# Substitutions in an antibody Fv against a histidine phosphatase family protein

The target is a histidine phosphatase family protein from an Acidimicrobiia bacterium.

Target sequence: MELYLVRHGVTTETGSRLTGRIPGVALSDAGREQAEATARFLAPQKVSTVYTSPVQRCSETAAIISREISTRARNERRVQEVDYGAWQGRTLNSLRKLKAWQALFVAPARFRFPDGETLAEAQHRAVSAIEEIAERHPRERVVVVSHADIIRVTLAHYLGMPLDMVHRLDVRPASVSKVILNPGSFPTVAVVNHQTS

Starting Fv, numbered sequentially along each chain: VH: QVQLQQPGAELVKPGASVKLSCKASGYTFTSHDMHWVKQRPGRGLEWIGRISPYTGRTKYNEKFKSKATLTVDKPSSTAYMQLSSLTSEDSAVYYCAREEIGLLIAMAYWGQGTTVTVSS VL: QAVVTQESALTTSPGETVTLTCRSSTGAIKDSHIVNWVQEKPDHLFTGLIGGTDIRVPGVPARFSGSLIGNKAALTITGAQTEDEAIYFCALLLKKEWVFGGGTKLTVL

Co-folded model of the target and the binder:
């Protein structure tokens, strides 16, 4: 399987608020334009299937891709956003003032979002979903639309990168990363954070 | 409630142009693509094209590229389709239909249609 | 170009299960395809029923379901009702263009 990991386009809250799984947060006009550019990039790649986080910003990105490539998209709940727990909905400026903010970036592998999950738990569910998708599509090209932290932990897994180093990976809005998961071969991370616009 | 309001009828002469309107209400107009569909008696449905209201980006059925022009007016939440160089073949009912966001990707909500009659 | 073919007419009775089919001249309709089902009632009253091949539009009765059967897309009405008498169109998204079938007239007696 050739896997294309796509981060959703920007929302009005991207870069200012940790929205997590809050409903009703749509793509901005700029985010829709980004998703359209990514869709045009993917169109010649002969993608057979699109999977997406059910969170609105991802499902809207996936729908734009799905129309452009004429390929049906489906929900995959295990690639939904990290459960940020008590941090969900807070501004990044307020979160940066917390001592726990430093712990997230110093030792992310040990960090648990208050009333939420760990990055290790998020990595496990995302990788489990991707491995099952690879079994269903062993010789196909597949898109998975998800979130920056989910794509980071997924790439970290296939690179053999310790989770404490996960923030060394940059994953920008509507970027495309590529992982090759062919049967009988070792995984290859072929592309990280490719910008289409 | 989602509503798409279209004029009931347009009587036009051969060779003229007509601009059909579709006034949307009950939702955020710029968040949903708008489709246009033609129906002739005893002939099924023909998809004409779609427009994204916030970018103005369009996709047309190849058969209609030289016939139809899709536009929007964001302040009035109105989609338009102009039909040019009208012939008797253009006599039909024309519908606007709103696409759903997300994985549904469906023409779920339809206007009542505008009957265009091309007659001398 | 692509031709999408449907049964021209079907007859059923209240309470019966009926299946309408949709075929493409370009080949089998697969899980990767996007299929819509639309209902036309008298006086040009169109309502979307199914999108994304098998997802009901919100507010559509649960007796309507979309699926793939063999090489075709299918609309199944489980426990047909008299108000389901209508014309049913499928549409298939091919190369970014929607292609409608010819429609199936369903009679409920």
């Amino acid at each position: 399987m050739e896997l294309y990991l796509v981060r959703h386009g920007v929302t009005t809250e991207t870069g200012s608020r940790l929205t997590g799984r809050i409903p009703g947060v749509a793509l901005s006009d700029a985010g829709r334009e980004q998703a359209e550019a990514t869709a045009r990039f993917l169109a010649p790649q002969k993608v057979s299937t699109v999977y997406t986080s059910p969170v609105q910003r991802c499902s809207e990105t996936a729908a734009i891709i799905s129309r452009e490539i004429s390929t049906r998209a489906r929900n995959e709940r295990r690639v939904q956003e990290v459960d940020y727990g008590a941090w969900q909905g807070r501004t990044l400026n307020s979160l940066r003032k917390l001592k726990a903010w430093q712990a997230l970036f110093v030792a992310p592998a040990r960090f648990r979002f208050p009333d939420g999950e760990t990055l290790a738990e998020a990595q496990h569910r995302a990788v489990s979903a991707i491995e099952e998708i690879a079994e269903r599509h062993p010789r196909e090209r597949v898109v998975v639309v998800s979130h920056a932290d989910i794509i980071r932990v997924t790439l970290a897994h296939y690179l053999g990168m310790p989770l404490d180093m996960v923030h060394r990976l940059d994953v920008r809005p509507a970027s495309v990363s590529k992982v090759i998961l062919n049967p009988g071969s070792f995984p290859t991370v072929a592309v990280v954070n490719h910008q289409t616009s | 409630q989602v509503q798409l309001q279209q004029p009931g009828a347009e009587l036009v002469k051969p060779g003229a142009s007509v601009k059909l309107s579709c006034k949307a209400s009950g939702y955020t107009f710029t968040s949903h693509d708008m489709h246009w569909v033609k129906q002739r008696p005893g002939r099924g449905l023909e998809w004409i094209g779609r427009i994204s209201p916030y970018t103005g980006r369009t996709k047309y059925n190849e058969k209609f590229k030289s016939k139809a022009t899709l536009t929007v007016d964001k302040p009035s939440s109105t989609a338009y389709m102009q039909l040019s160089s009208l012939t008797s073949e253009d006599s039909a009912v024309y519908y606007c239909a709103r696409e759903e966001i997300g994985l549904l990707i469906a023409m779920a909500y339809w206007g009542q249609g505008t009957t265009v009659t091309v007659s001398s | 170009q692509a031709v999408v073919t449907q049964e021209s007419a079907l007859t059923t009775s209240p309470g019966e299960t009926v299946t309408l089919t949709c075929r493409s001249s370009t080949g089998a309709i697969k899980d990767s395809h996007i299929v819509n089902w639309v209902q036309e009632k008298p006086d040009h009253l169109f309502t979307g029923l199914i999108g994304g091949t098998d997802i009901r539009v919100p507010g559509v009765p649960a007796r309507f379901s979309g699926s793939l059967i063999g090489n075709k897309a299918a609309l199944t009405i489980t426990g047909a009702q008299t108000e389901d008498e209508a014309i049913y169109f499928c549409a298939l998204l091919l190369k970014k263009e929607w292609v409608f079938g010819g429609g199936t007239k369903l009679t409920v007696l």

The structures and binding outcomes described here are all computed, and none is measured.

## Trial 1: heavy-chain L103I/L104M

With heavy-chain L103I/L104M in CDR-H3, predicted affinity is higher than for the starting design. L103 lies against target T52, A73 and R74. The isoleucine keeps these contacts, reaches target helix residues S59 and A62, and adds a backbone hydrogen bond with S59. Position 104 has no stable contact with either side chain, so a better fit at 103 is the likelier explanation, although it is not tested alone. This design becomes the incumbent.

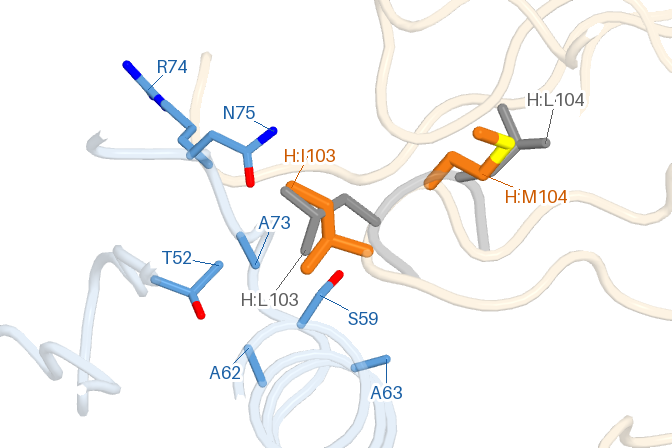
Heavy-chain L103I/L104M near target T52, S59, A62, A73 and R74, with old side chains in gray, new ones in orange and target residues in blue. In every panel, a dashed line is a polar contact in that particular model; the text goes by what most predictions agree on, which may be fewer bonds.

## Trial 2: heavy-chain E99Y, light-chain H33E

Heavy-chain E99Y with light-chain H33E is far less likely to bind, by the model. In the incumbent, E99 of CDR-H3 forms a salt bridge with target R67, while H33 of CDR-L1 only grazes target R72. The variant cannot be placed reliably, so its contacts are unknown. Exchanging a paired carboxylate for a bulky neutral ring is a plausible cause. The incumbent stays.

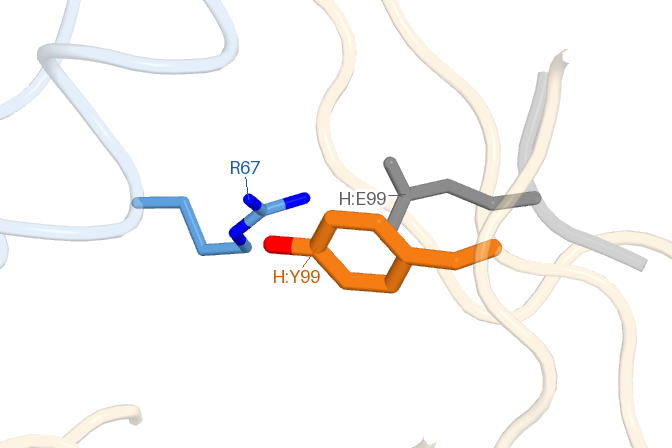
Heavy-chain E99Y with target R67.

## Trial 3: heavy-chain R50S/T55S

Heavy-chain R50S/T55S, in CDR-H2, leaves predicted affinity about the same. R50 rests against target R67 despite their like charges, and serine gives up both the contact and the repulsion, which may offset each other. Position 55 stays marginal, brushing target E33 and E36 as threonine and only E36 as serine. The pair is not kept.

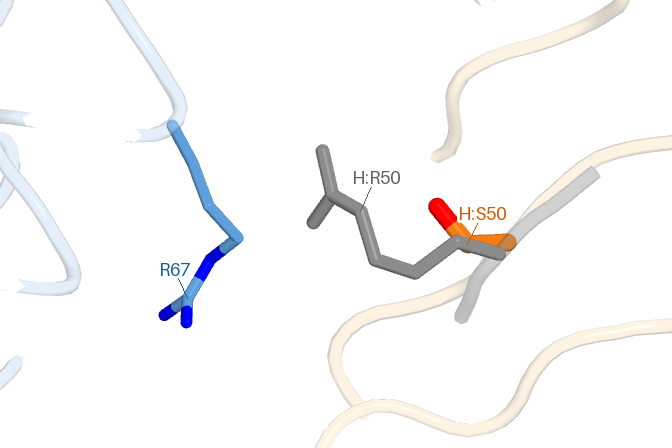
Heavy-chain R50S with target R67.

## Trial 4: light-chain D31A/I34N

Light-chain D31A/I34N, in CDR-L1, is computed to be unfavorable. D31 forms salt bridges with target R72 and R74, whereas alanine offers only a backbone hydrogen bond with R72. I34 lies against target T71 and R72, a contact that the polar asparagine mostly loses. Light-chain K96 also loses its hydrogen bond with target S70. Lost charge pairing and looser packing could each contribute, and the incumbent stands.

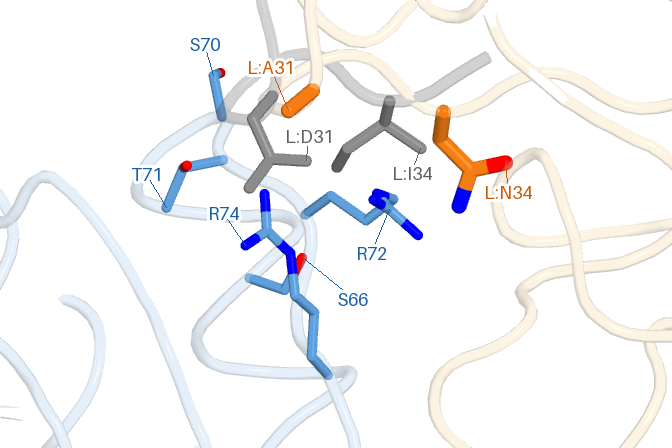
Light-chain D31A/I34N near target T71, R72 and R74.

## Trial 5: heavy-chain R50E, light-chain D54N

The variant with heavy-chain R50E and light-chain D54N is expected to be a weaker binder. E50 turns a like-charge contact with target R67 into a salt bridge, but neutral N54 in CDR-L2 gives up the bridge to target R72. Light-chain K96 also loses packing with target E68 and its hydrogen bond with S70. Since heavy-chain D33 and E99 already pair with R67, another acid may add little. Neither substitution is retained.

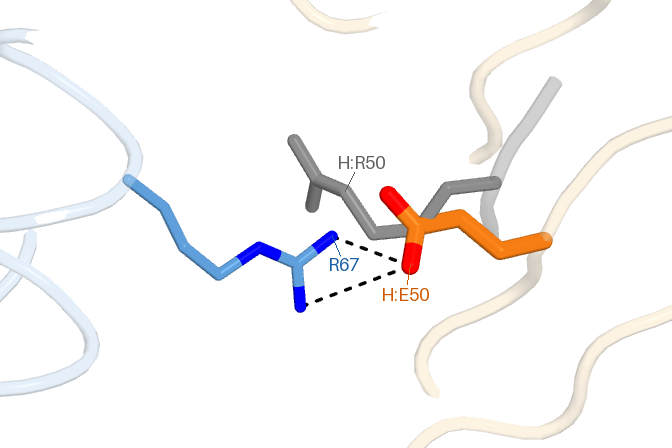
Heavy-chain R50E with target R67.

## Trial 6: light-chain S32L/K95L

Predicted affinity falls with light-chain S32L/K95L. Position 32 in CDR-L1 keeps its backbone-to-backbone hydrogen bond with target R72, and position 95 in CDR-L3 remains at the fringe of target S70. Light-chain T53 loses contact with R72, but the leucines' own contacts do not explain the decline. The incumbent is unchanged.

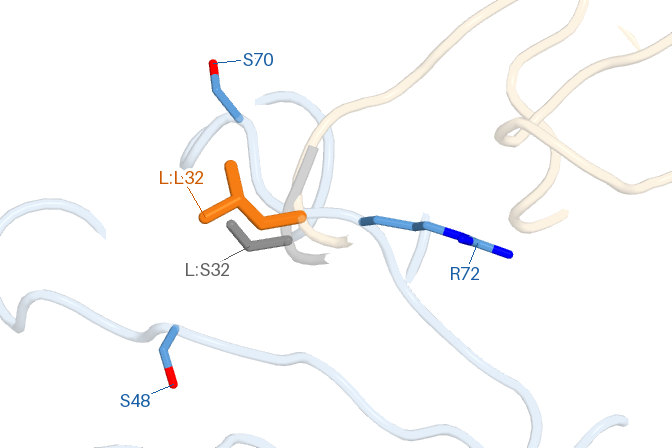
Light-chain S32L near target S48, S70 and R72.

## Trial 7: heavy-chain R50H, light-chain K96I

Pairing heavy-chain R50H with light-chain K96I makes the Fv less likely to bind, by the model. H50 largely withdraws from target R67. K96, in CDR-L3, provides packing and a salt bridge at target E68 and a backbone hydrogen bond with S70, all of which isoleucine loses. Heavy-chain K59 takes over the bridge and light-chain K95 the hydrogen bond, apparently without making up the difference. The pair is dropped.

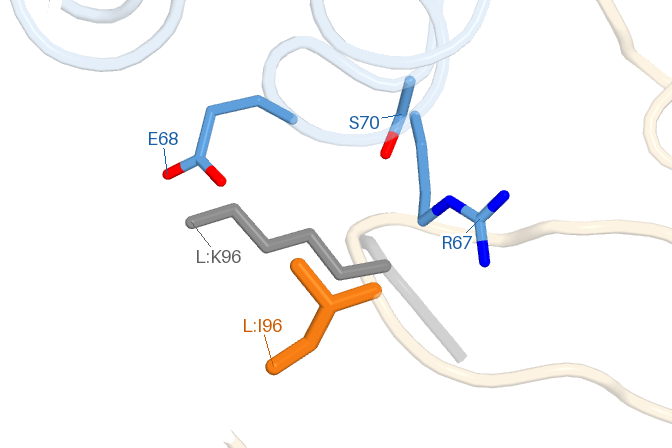
Light-chain K96I near target R67, E68 and S70.

## Trial 8: light-chain S32V/L93Q

Light-chain S32V/L93Q is computed to be strongly unfavorable. V32 preserves the backbone bond with target R72. L93 in CDR-L3 sits against target S70, whereas glutamine leaves it and only skims R67, and heavy-chain I105 loses its own contact with R67. A polar amide may fill the leucine's place poorly, though the valine could share the blame. The incumbent remains.

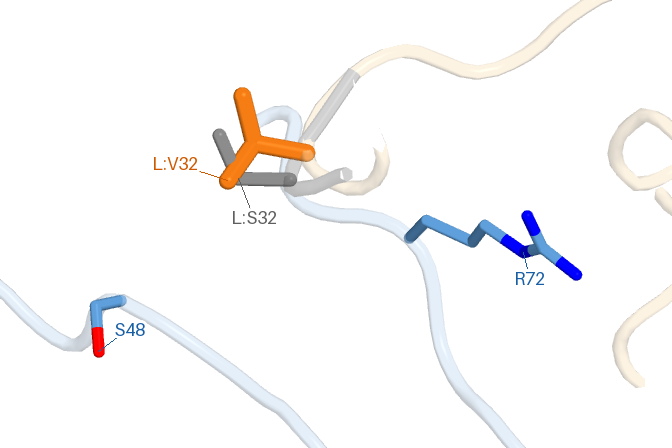
Light-chain S32V near target S48 and R72.

## Trial 9: light-chain I34S/L93Y

With light-chain I34S/L93Y, the Fv is expected to be a much weaker binder. Serine loses most of the isoleucine's contact with target T71 and R72. Y93 keeps target S70 and adds packing with R67 and a hydrogen bond to its backbone. CDR-H3 contacts also change: heavy-chain M104 meets target S66 and R67, while I103 leaves S59 and A62 and I105 leaves A63. The new contacts seem to be a poor trade for the original fit, and the variant is discarded.

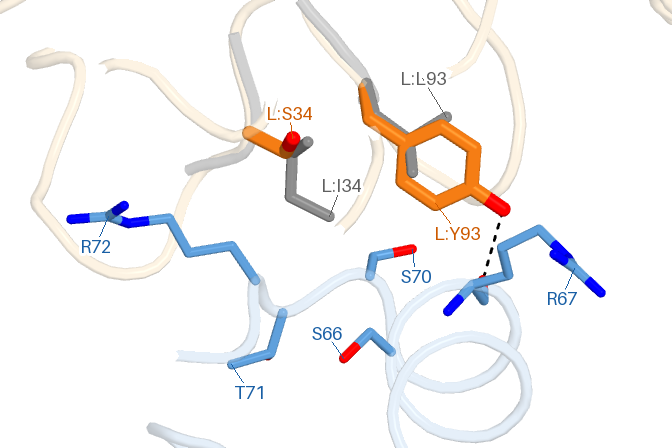
Light-chain I34S/L93Y near target R67, S70, T71 and R72.

## Trial 10: light-chain S32K/T53I

Light-chain S32K/T53I is computed to be roughly neutral. K32 makes the same backbone bond with target R72 as serine, and I53 in CDR-L2 lies against R72 as threonine does. Light-chain D31 gains a backbone hydrogen bond with R72, to no evident benefit. The incumbent is retained.

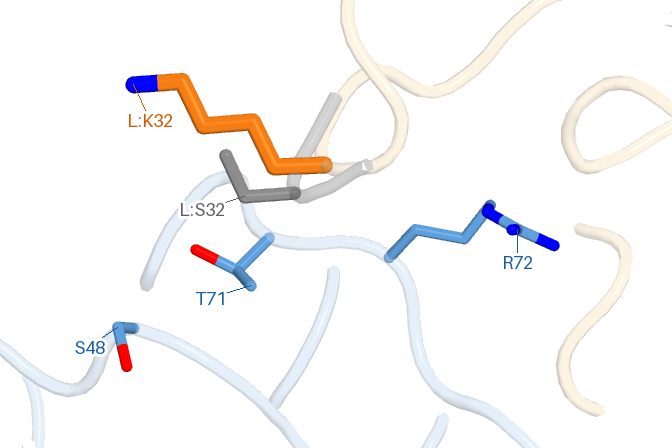
Light-chain S32K near target S48, T71 and R72.

## Trial 11: heavy-chain T55S, light-chain T53K

Heavy-chain T55S together with light-chain T53K is more likely to bind, by the model. S55 only brushes target E36, but neighboring heavy-chain Y54 gains packing and a hydrogen bond there. K53 keeps contact with target R72 despite the like charge. Light-chain D31 gains a backbone bond with R72, while light-chain G52 loses one and D54 loses its salt bridge. The changes around R72 do not readily explain the gain, so closer engagement of E36 may be responsible. Both substitutions enter the incumbent.

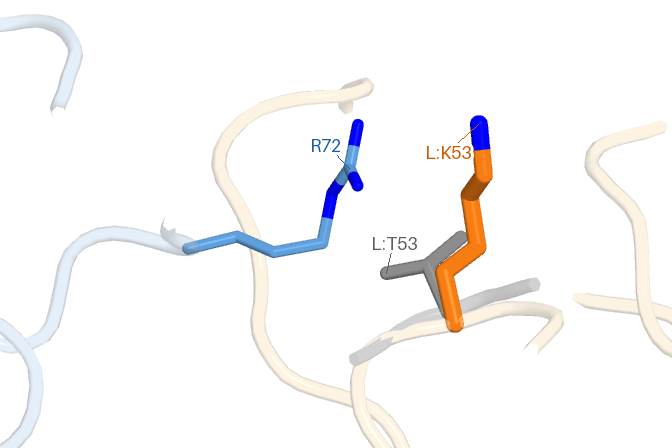
Light-chain T53K with target R72.

## Trial 12: heavy-chain Y54V/I101G

Predicted affinity rises with heavy-chain Y54V/I101G. Valine keeps the tyrosine's contacts with target D29 and R32 and exchanges E36 for E33. Glycine removes CDR-H3 packing against target Q56 and E60. Heavy-chain T30 now meets target D29, S52 hydrogen-bonds to E36, and R57 moves its packing from E36 to R40, while I103 loses target T52 and its bond with S59. Smaller side chains may let the heavy chain settle better on the target helix, though their effects cannot be separated. This is the new incumbent.

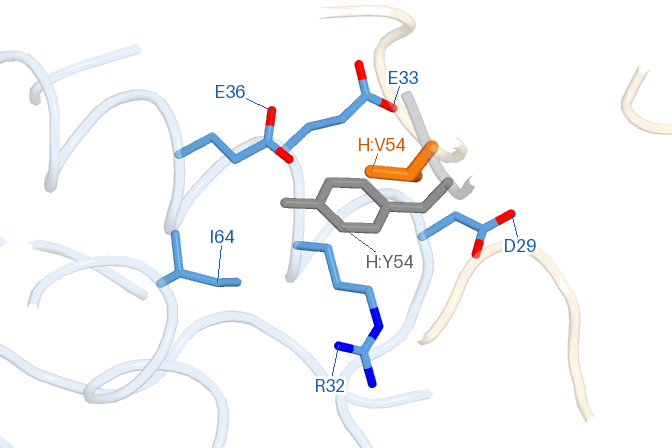
Heavy-chain Y54V near target D29, R32, E33 and E36.

## Trial 13: heavy-chain R57W, light-chain S32E

Combining heavy-chain R57W with light-chain S32E gives about the same predicted affinity. Tryptophan removes the like-charge pairing with target R40 and spreads over E36, R40 and E68. Heavy-chain R50 gains a salt bridge with E68, but V54 loses target R32. E32 keeps the backbone bond with target R72. The broader contact brings no net advantage, and the incumbent stays.

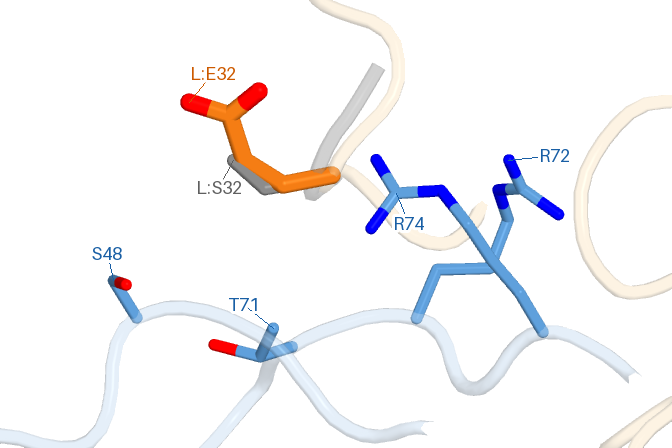
Light-chain S32E near target T71, R72 and R74.

## Trial 14: heavy-chain R57H, light-chain H33I

Heavy-chain R57H with light-chain H33I is about as likely to bind as the incumbent, by the model. H57 replaces the like-charge contact with hydrogen bonds to target E36 and R40, and I33 remains peripheral to R72. Heavy-chain I103 regains its bond with target S59, while heavy-chain I105 loses S66 and light-chain K96 loses packing with E68. Gains and losses appear to balance, and the pair is set aside.

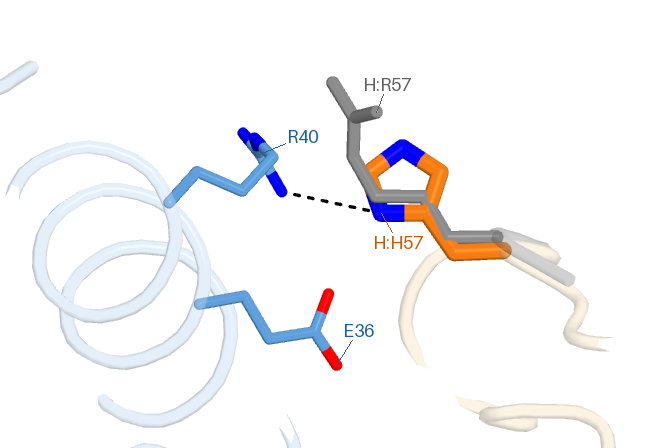
Heavy-chain R57H with target E36 and R40.

## Trial 15: light-chain S32Q/K95T

The light-chain S32Q/K95T variant is expected to bind about as well as the incumbent. Q32 keeps the backbone bond with target R72, and T95, like lysine, scarcely reaches target S70. Neither side chain seems to contribute much, and neither is adopted.

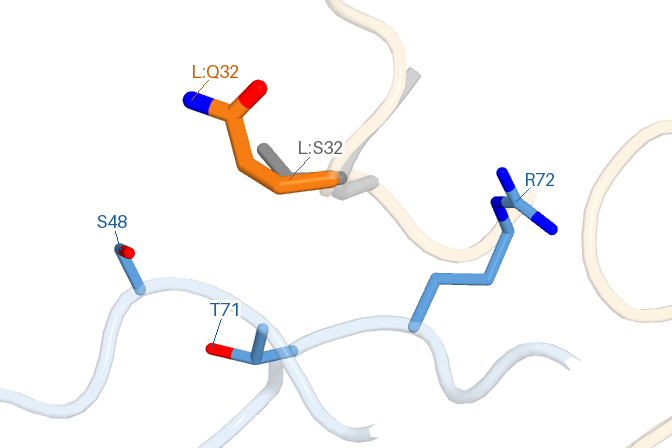
Light-chain S32Q near target S48, T71 and R72.

## Trial 16: heavy-chain D33S, light-chain D31K

Heavy-chain D33S with light-chain D31K lowers predicted affinity. Serine in CDR-H1 gives up the salt bridge with target R67. K31 retains a backbone bond with target R72 but loses the bridges to R72 and R74, putting a positive charge where an acid had paired with them. Either loss could explain the result, and the incumbent holds.

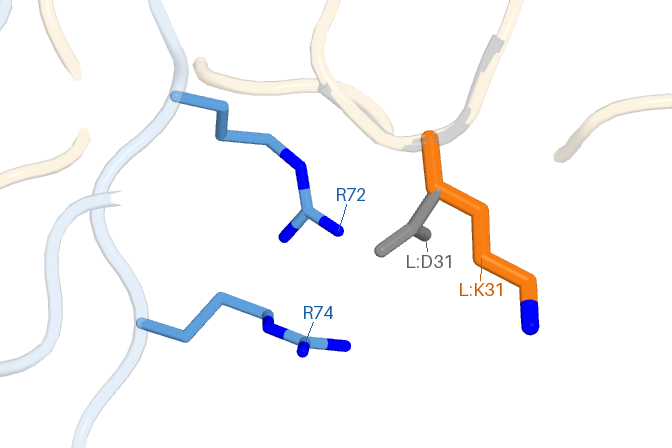
Light-chain D31K with target R72 and R74.

## The final design

The best design is the incumbent from trial 12, with heavy-chain Y54V/T55S/I101G/L103I/L104M and light-chain T53K. Its interface is modelled with confidence, and it is expected to be a much stronger binder than the starting Fv.

Final sequence: VH: QVQLQQPGAELVKPGASVKLSCKASGYTFTSHDMHWVKQRPGRGLEWIGRISPVSGRTKYNEKFKSKATLTVDKPSSTAYMQLSSLTSEDSAVYYCAREEGGIMIAMAYWGQGTTVTVSS VL: QAVVTQESALTTSPGETVTLTCRSSTGAIKDSHIVNWVQEKPDHLFTGLIGGKDIRVPGVPARFSGSLIGNKAALTITGAQTEDEAIYFCALLLKKEWVFGGGTKLTVL

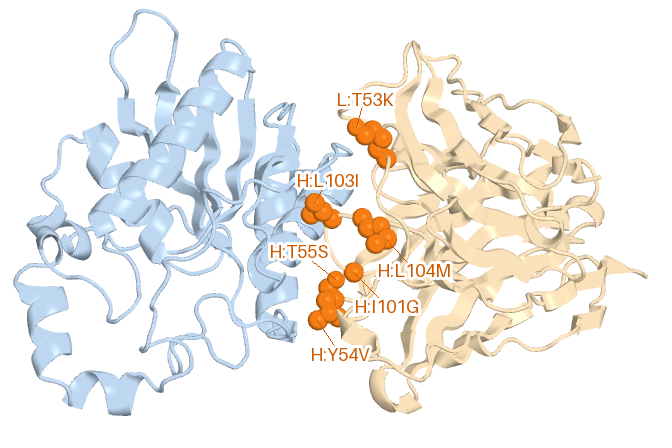
The final complex, with the target in pale blue, the binder in pale orange and side chains that differ from the start as orange spheres.

## What the predictions favor

Because the substitutions come in pairs, preferences at single positions are inferences. The predictions favor acids facing the target's arginines: heavy-chain D33 and E99 at R67, and light-chain D31 at R72 and R74. Light-chain K96 supplies the opposite charge for target E68. Charge matching is an incomplete guide, however, since the final design has heavy-chain R50 and R57 and light-chain K53 beside target arginines.

Aliphatic side chains carry much of the packing: heavy-chain I103 against target S59, A73 and R74, heavy-chain I105 against A63, S66 and R67, light-chain I34 against T71 and R72, and light-chain L93 against S70. Along the target helix from D29 to E36, the predictions favor compact heavy-chain V54 and S55, accompanied by G101 in CDR-H3.

Light-chain position 32 binds target R72 through its backbone in every modelled variant. Serine, lysine, glutamate and glutamine all appear acceptable, whereas leucine and valine occur only in designs predicted to be weaker. Heavy-chain position 57 also tolerates tryptophan or histidine.

The predictions argue against removing the charges at heavy-chain 33 and 99 or light-chain 31 and 96, placing polar residues at light-chain 34, and replacing light-chain L93 with glutamine or tyrosine. A new salt bridge or a wider contact is no assurance of higher predicted affinity when packing elsewhere is lost.